Biochemist: The target is a kinase from Halovenus, possibly just one domain of it: MMGEHGHAVVAVCGLPGVGKSTVSSYLTDCLDAVRLRTDAIRKEIIDDPEYTDAERERVYDELFTRTERHLRNGEPVVLDATFADDAHRKRTKRLAENVGVQFQLIRVVCDPAVVEHRIESRDDISDADAAIYRQFKDEFDPLELDYDQVDNSESLSRTRAQVDSLFGTLCP

The starting design is a 71-residue minibinder: MSFFERMYERVKDDPELVRLLKELYEADQNADDSPEAQERLLEAQIRFAKALFSMPDKEELFKELFRIMKD

Predicted structure:
């Protein structure tokens, strides 16, 4: 029942700086959904973060606990997290299957030159920029699940048009 | 030991890195869900990452920094 707003979970993933929050907040409005963010959950449940793998699992466990609760209450959910770990993406899909709702994975991409311009980290944009981008890509698990892609390299209206095309009549 | 305490011990002899780390800490502590605060946090993270490029152990330090960005 994807088109009825109460029966979906959408995971939004992508490298740091691609604009996941731009896509996720628009999707949240489109679907009249609950938006859950790992960054916000970390601040709620961990007082002095060490950013260990164990802490990250605690944050994702809480994310999935809240997701299940909202889905079972008939509320669609948009997940705003890096989702660098494919196990977390797969766990989202399994959760959707167990609840009996639709699952979608949205990969947000953005041209690295555009990312750099938008965040204005241009004090030294040559070798350092390339090295940072390669490090981000190396830390991202390959996407093994089916996904839809949204390119955030151009205007906000062009990004939103791609979301509209993917979700059709659900977006106003 | 918190991420910021660990990173300080690694960069404490470089005043520019210490300054950038302090800015990152403040951005992290002050970040709420607003787009503006999240943009400032990302900018602080990337500025610190770029400055780490000058360190001889930059690859290890990048991995540590990415841990806070990987959520």
């Amino acid at each position: 029942m994807m088109g009825e707003h109460g029966h979906a979970v959408v995971a939004v993933c992508g490298l740091p700086g691609v604009g996941k929050s731009t896509v996720s907040s628009y999707l949240t409005d489109c679907l009249d959904a609950v938006r859950l963010r790992t960054d916000a959950i970390r601040k709620e449940i961990i007082d002095d973060p060490e950013y260990t793998d164990a802490e990250r699992e605690r944050v994702y466990d809480e994310l999935f606990t809240r997701t299940e609760r909202h889905l079972r209450n008939g509320e669609p959910v948009v997940l705003d997290a890096t989702f660098a770990d494919d196990a977390h993406r797969k766990r989202t899909k399994r959760l959707a299957e167990n609840v009996g709702v639709q699952f979608q994975l949205i990969r947000v991409v953005c041209d690295p030159a555009v990312v750099e311009h938008r965040i204005e980290s241009r004090d030294d944009i040559s070798d350092a920029d390339a090295a940072i981008y390669r490090q981000f890509k190396d830390e991202f698990d390959p996407l093994e699940l089916d996904y839809d892609q949204v390119d955030n390299s151009e205007s906000l209206s062009r990004t939103r048009a791609q979301v509209d095309s993917l979700f059709g009549t659900l977006c106003p | 030991m918190s991420f910021f305490e660990r990173m300080y011990e690694r960069v404490k002899d470089d005043p520019e890195l210490v300054r950038l780390l302090k800015e990152l800490y403040e951005a992290d502590q002050n970040a709420d869900d607003s787009p503006e605060a999240q943009e400032r946090l990302l900018e602080a993270q990337i500025r610190f990452a770029k400055a780490l490029f000058s360190m001889p152990d930059k690859e290890e330090l990048f991995k540590e920094l990415f841990r806070i960005m990987k959520d």

Where does it sit?

Structural biologist: Its third helix lies against target Ile119, Ile132 and Phe136, near several acidic residues. Its fourth helix and tail reach target Pro16, Arg56 and Thr82, and its first helix meets the Pro49 to Tyr51 loop. All structures and outcomes here are computed, with no experimental confirmation. Each variant is compared with the reference, the best design so far.

Biochemist: What does R6L do to the predicted strength of the complex?

Structural biologist: Weakens it. Binder Arg6, in the first helix, hydrogen-bonds to the backbone of target Glu50. Leucine's side chain cannot do that and finds no lasting contact, which may contribute.

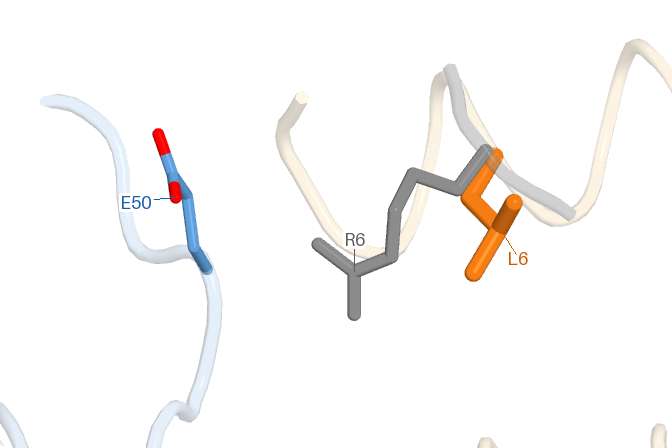
R6L beside target Glu50, with the old side chain gray, the new one orange and target residues blue. In every panel, a dashed line is a polar contact in that particular model; the text follows the consensus of the predictions, so the two can differ.

Biochemist: Tell me whether R67V gains or loses predicted affinity.

Structural biologist: It loses affinity. In the fourth helix, binder Arg67 forms a salt bridge with target Asp53, hydrogen-bonds to Tyr51 and Arg56, and rests against Tyr51 and Thr52. Valine keeps only the Tyr51 packing, probably being too short and nonpolar for the rest.

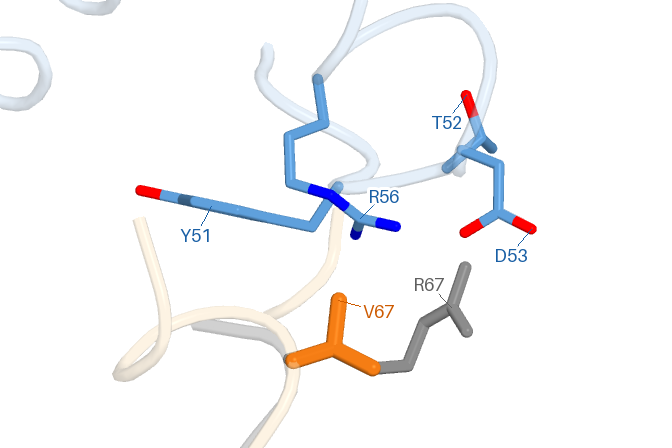
R67V with target Tyr51, Thr52, Asp53 and Arg56.

Biochemist: Is R6E+D33Y predicted to bind worse than the reference?

Structural biologist: No, they're comparable. Binder Glu6 loses the bond to target Glu50, while the loop residue Tyr33 trades a salt bridge with target Arg37 for a backbone hydrogen bond and packing against Ala40. Either the effects offset each other, or the Glu50 bond matters less than R6L suggests.

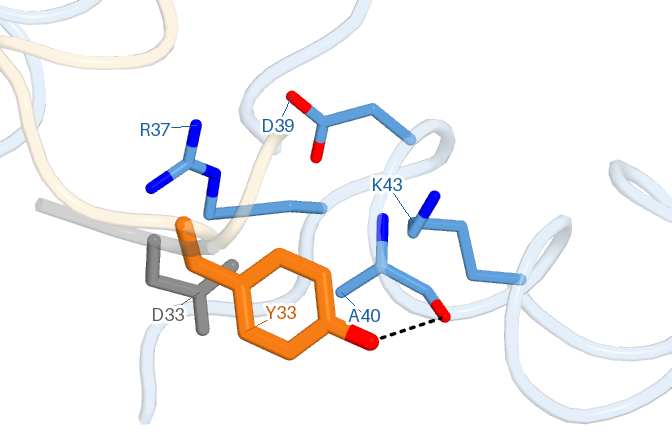
D33Y with target Arg37, Asp39, Ala40 and Lys43.

Biochemist: In modelled binding, is K50R+I68M an improvement or a regression?

Structural biologist: An improvement, and it becomes the reference. Binder Lys50, in the third helix, pairs with target Glu116 and Asp129. Arginine keeps both and adds Glu120, although it nears the positive Arg122. Binder Met68 lies against target Tyr51 as isoleucine does. Arginine's broad charged group plausibly suits this acidic cluster, but either substitution could be responsible.

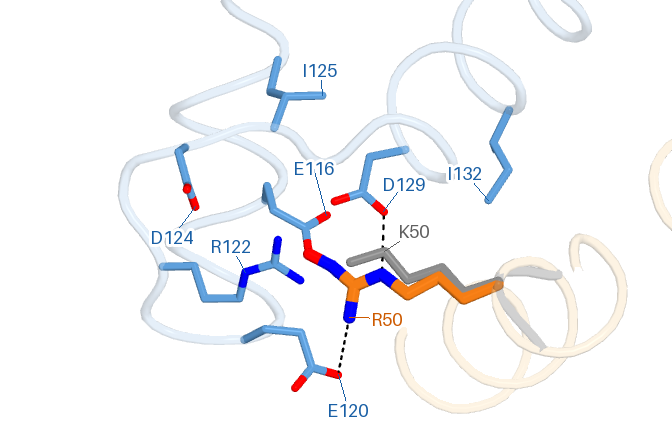
K50R with target Glu116, Glu120, Arg122, Asp129 and Ile132.

Biochemist: What does R67W do to predicted binding?

Structural biologist: It weakens binding. In this reference, binder Arg67 holds only a backbone hydrogen bond with target Arg56. Tryptophan keeps it and adds packing there, so the contacts don't explain the loss. With valine also behind, the position may prefer a flexible, positive side chain.

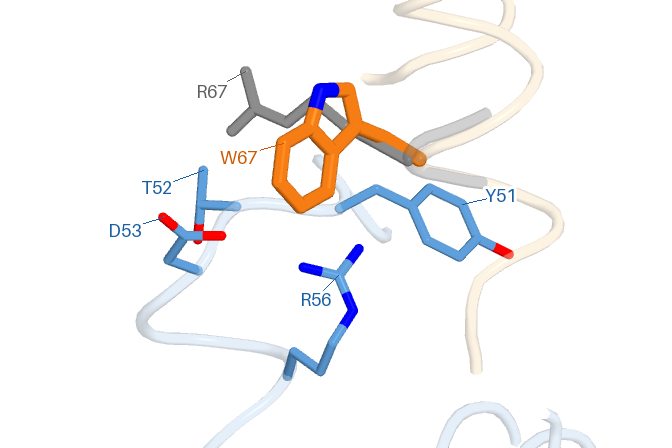
R67W with target Tyr51, Thr52, Asp53 and Arg56.

Biochemist: True or false: I46M+A49G would boost predicted affinity.

Structural biologist: True, and both are carried forward. Binder Ile46, in the third helix, touches target Ile119 and Phe136. Methionine also reaches Ile132, which binder residue 49 only grazes once it is glycine. A flexible chain may fill this hydrophobic patch better, perhaps using room the alanine vacates, though neither substitution is tested alone.

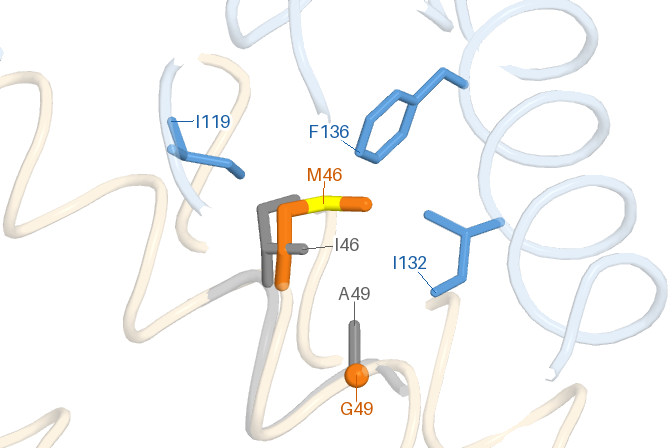
I46M+A49G with target Ile119, Ile132 and Phe136.

Biochemist: What does E43A do to the complex's computed strength?

Structural biologist: Nothing notable. Binder Glu43, in the third helix, sits near the like-charged target Glu120. Alanine removes that pairing and still touches target Ile119, so the repulsion appears to cost little.

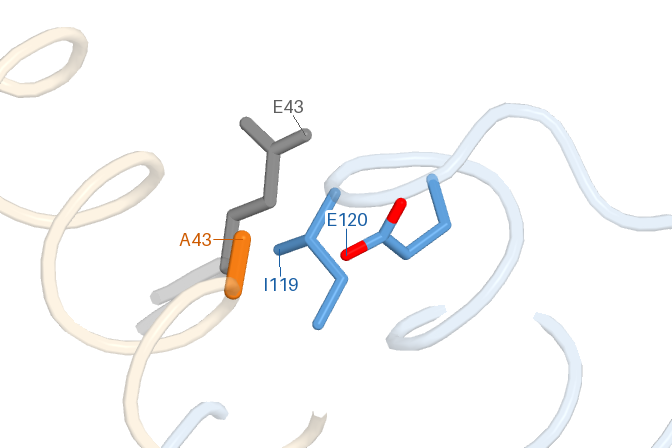
E43A with target Ile119 and Glu120.

Biochemist: Does Q38V gain or lose modelled affinity?

Structural biologist: Neither; it is about unchanged. Binder Gln38, early in the third helix, now only brushes target Ser21, Arg37 and Asp39. Valine brushes Ser21 and Arg37, so there seems little to lose.

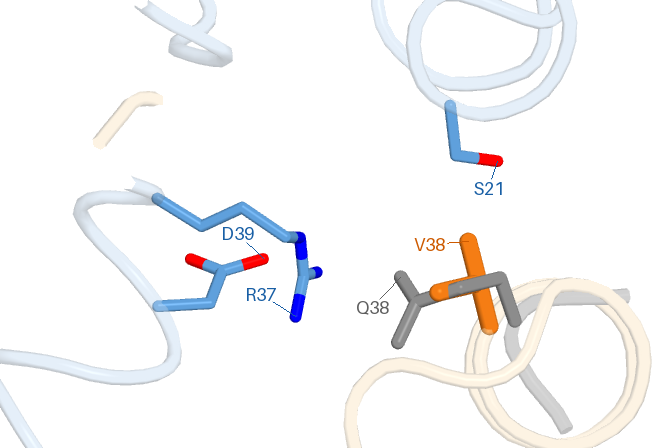
Q38V with target Ser21, Arg37 and Asp39.

Biochemist: Is Q38M+R50K a worse binder than the reference in the predictions?

Structural biologist: Yes, worse. Binder Met38 settles against target Asp39, while binder Asp33 and Ala31 lose contacts with target Arg37 and Lys43. Lys50 still pairs with target Glu116, Glu120 and Asp129, so missing salt bridges are not the explanation. The result fits a preference for Arg50, but Met38 could equally be the cause.

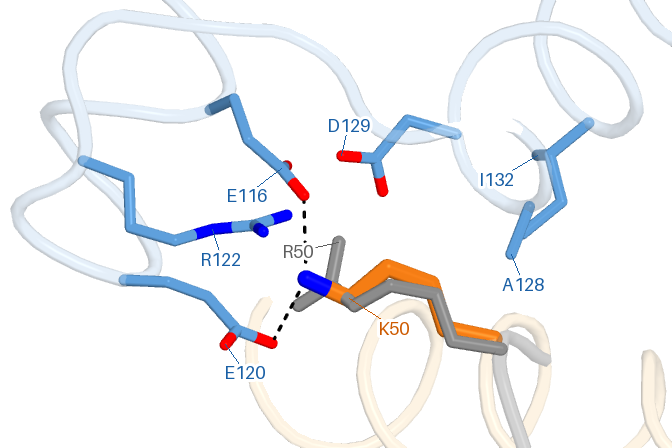
R50K with target Glu116, Glu120, Arg122 and Asp129.

Biochemist: Is Q38F+M68E a predicted improvement or regression?

Structural biologist: A large regression, and the binder's placement is too uncertain to read contacts from. Phenylalanine might crowd the polar edge around target Arg37, or glutamate might suit target Tyr51 less well than binder Met68 does. Both are conjecture.

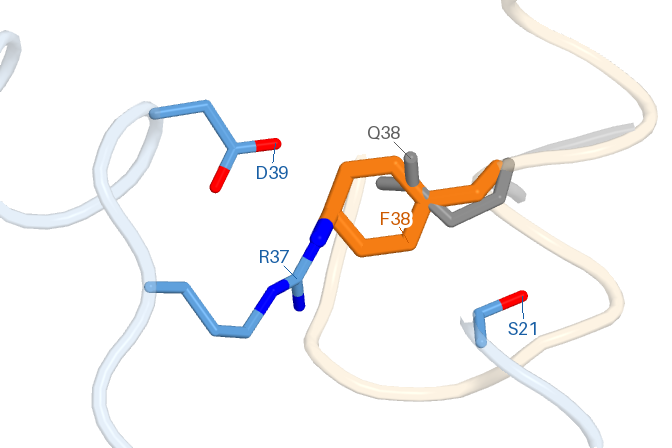
Q38F with target Ser21, Arg37 and Asp39.

Biochemist: How does Q38W+F53E affect computed binding?

Structural biologist: It weakens it. Binder Phe53, in the third helix, covers target Asp127, Ala128 and Ala131; glutamate keeps only Ala128 and brings negative charge to an acidic region. Trp38 leans on target Arg37 and Asp39, and binder Ala31 and Asp33 lose contacts as they do with Met38. Either substitution could account for the drop.

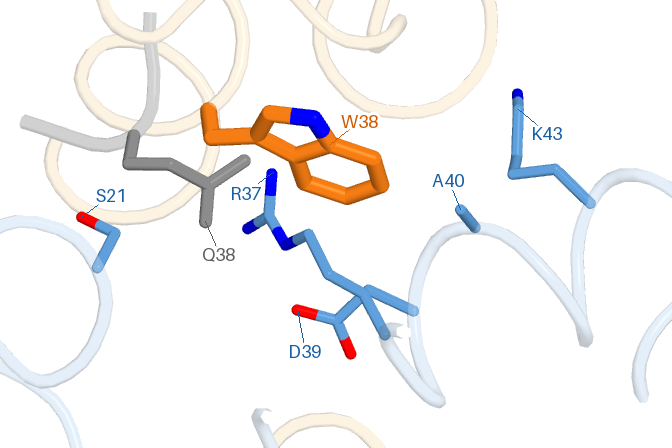
Q38W with target Ser21, Arg37, Asp39, Ala40 and Lys43.

Biochemist: True or false: F3W would raise modelled affinity.

Structural biologist: True, and it becomes the reference. Binder Phe3, in the first helix, rests on target Tyr51 and makes a backbone hydrogen bond with Pro49. Tryptophan preserves both and extends over Glu50. The gain belongs to this substitution alone, probably because the larger ring covers more of the loop.

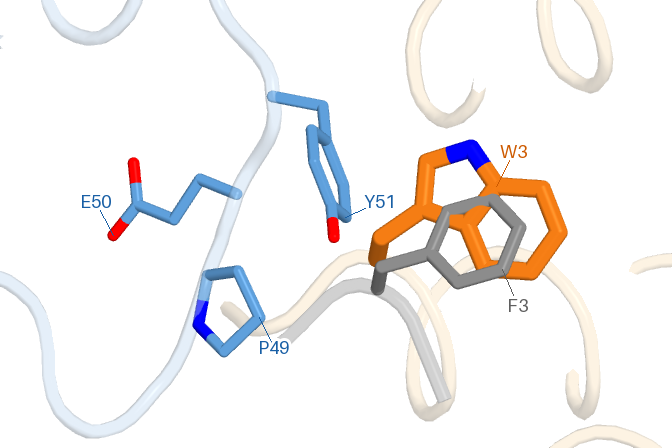
F3W with target Pro49, Glu50 and Tyr51.

Biochemist: What does E43P+K70L do to the predicted strength of the complex?

Structural biologist: Weakens it greatly. Binder Pro43 touches target Ile119 instead of Glu120, and in the tail, Leu70 leaves target Arg56 for Pro16, Thr82 and Glu139. Binder Leu42, Met46 and Phe66 lose their packing on target Gly17, Ile119 and Pro16, respectively. Since alanine is tolerated at 43, proline may be distorting the helix, though Leu70 could also displace its neighbours.

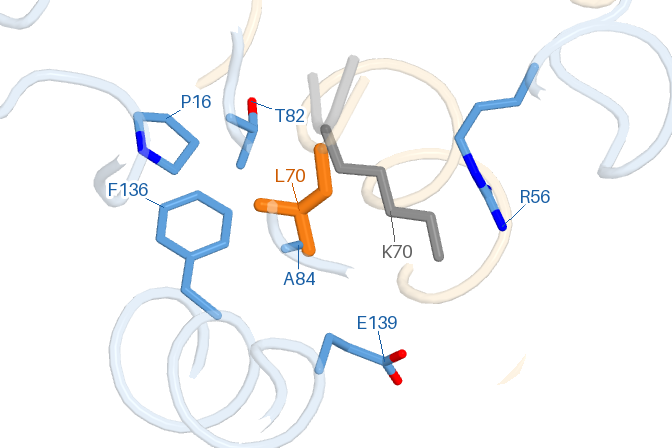
K70L with target Pro16, Arg56, Thr82 and Glu139.

Biochemist: Tell me whether A31G+F62R gains or loses computed affinity.

Structural biologist: It loses a great deal. Binder loop residue 31 only skims target Lys43, before and after. Binder Phe62, in the fourth helix, lies on target Ala131, Ile132 and Gln135, whereas arginine finds no stable partner. Binder Leu42, Phe66 and Met69 lose contacts too. Removing the ring from a largely nonpolar surface is the likelier cause, though glycine could loosen the loop.

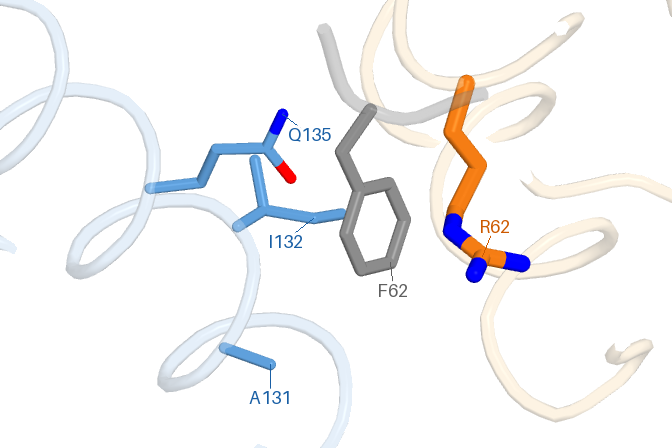
F62R with target Ala131, Ile132 and Gln135.

Biochemist: Is D28K+F53Y expected to bind worse than the reference?

Structural biologist: No, about equally. In the second helix, binder Lys28 gives up aspartate's backbone hydrogen bond with target Lys43, while binder Ala31 picks one up. Tyr53 covers target Asp127, Ala128 and Ala131 just as phenylalanine does, suggesting either ring serves.

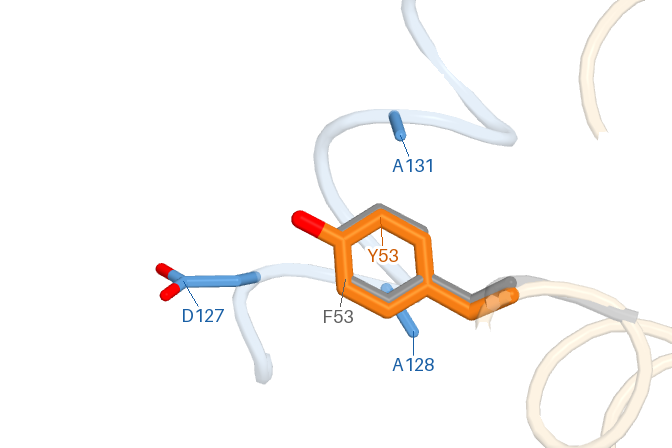
F53Y with target Asp127, Ala128 and Ala131.

Biochemist: For predicted binding, is A31N+R47K an improvement or a regression?

Structural biologist: Neither; it performs on par. Binder Asn31 stays at the fringe of target Lys43. In the third helix, binder Arg47 has a salt bridge with target Glu120, which lysine merely touches. That bridge appears dispensable.

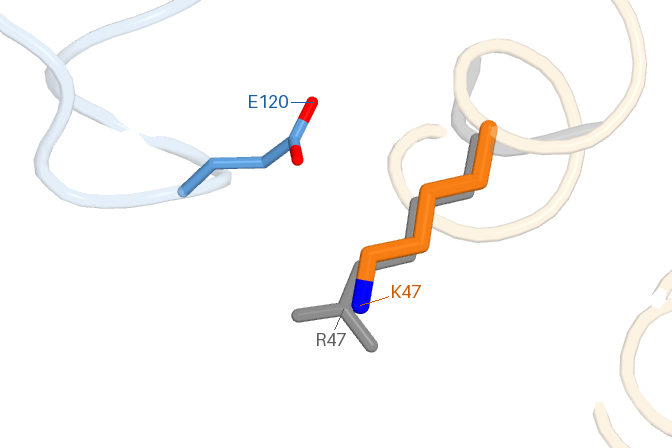
R47K with target Glu120.

Biochemist: What does W3F+M46I do to modelled binding?

Structural biologist: It weakens binding sharply. Both positions return to their starting residues. Binder Phe3 no longer covers target Glu50, and Ile46 keeps target Ile119 and Phe136 but loses methionine's contacts with Ile132 and Tyr133. Gly49 remains, so isoleucine may leave a gap. This supports both earlier choices without dividing the effect between them.

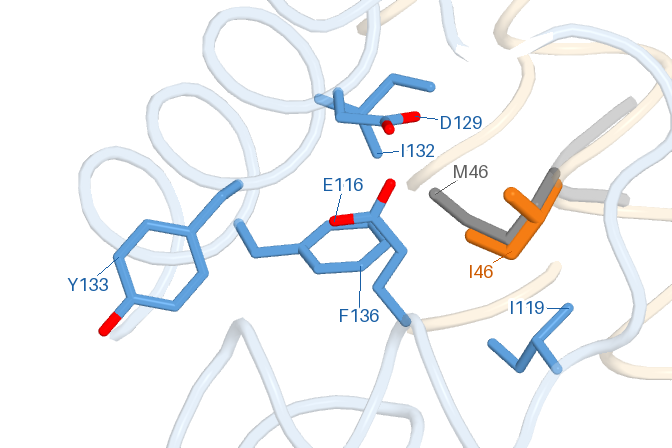
M46I with target Ile119, Ile132, Tyr133 and Phe136.

Biochemist: True or false: R47K+K63R would boost expected affinity.

Structural biologist: False; it stays level. Binder Lys47 again lacks the bridge to target Glu120. In the fourth helix, Arg63 replaces lysine's packing on target Gln135 and Glu139 with a salt bridge to Glu139, while binder Phe53 and Phe62 slip off target Asp127 and Gln135. The new bridge brings no evident net benefit.

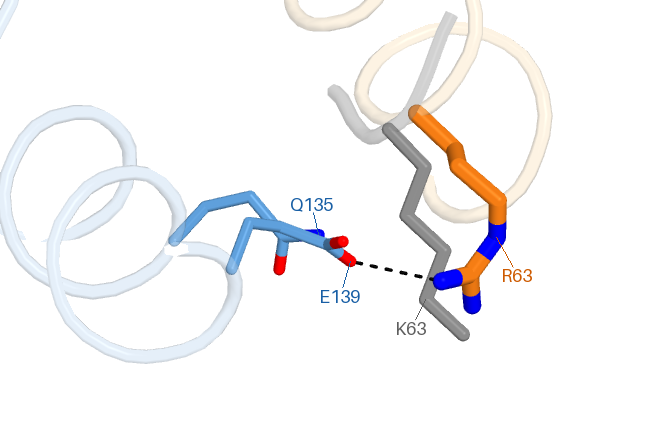
K63R with target Gln135 and Glu139.

Biochemist: Which design is best overall?

Structural biologist: The one carrying F3W+I46M+A49G+K50R+I68M. It is predicted to bind far better than the starting design, with a confidently modelled interface: MSWFERMYERVKDDPELVRLLKELYEADQNADDSPEAQERLLEAQMRFGRALFSMPDKEELFKELFRMMKD

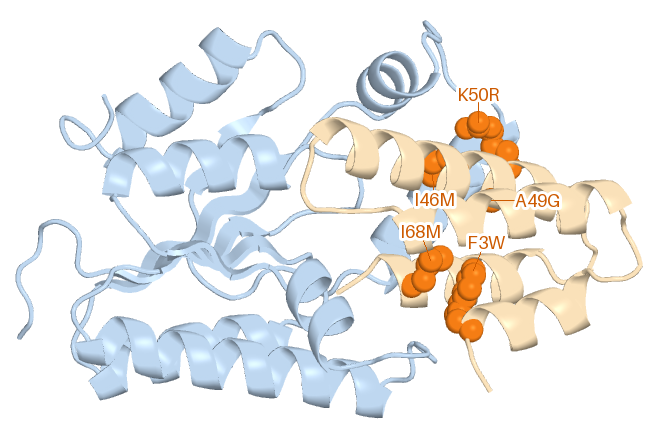
The whole final complex, with the target pale blue, the binder pale orange and side chains that differ from the start as orange spheres.

Biochemist: So what does this target want from a binder?

Structural biologist: The predictions favor broad hydrophobic coverage with well-placed arginines. The clearest single gain is binder Trp3 over target Glu50 and Tyr51. On evidence from paired substitutions, they favor flexible Met46, alongside Gly49, on the Ile119, Ile132 and Phe136 patch; Arg50 among target Glu116, Glu120 and Asp129; and aromatic rings at 53 and 62. Met68 accompanies a gain without a demonstrated role. Binder Leu42, Phe66, Met69 and Asp71 also line the interface but are never varied.

They favor keeping Arg67 over valine or tryptophan, and Arg6 over leucine. Binder positions 28, 31, 33, 47 and 63 tolerate some change, as do 38 and 43 with small replacements. They argue against bulky residues at 38, proline at 43, charge at 53 or 62, glutamate at 68 and leucine at 70, though each of those appears only alongside another substitution.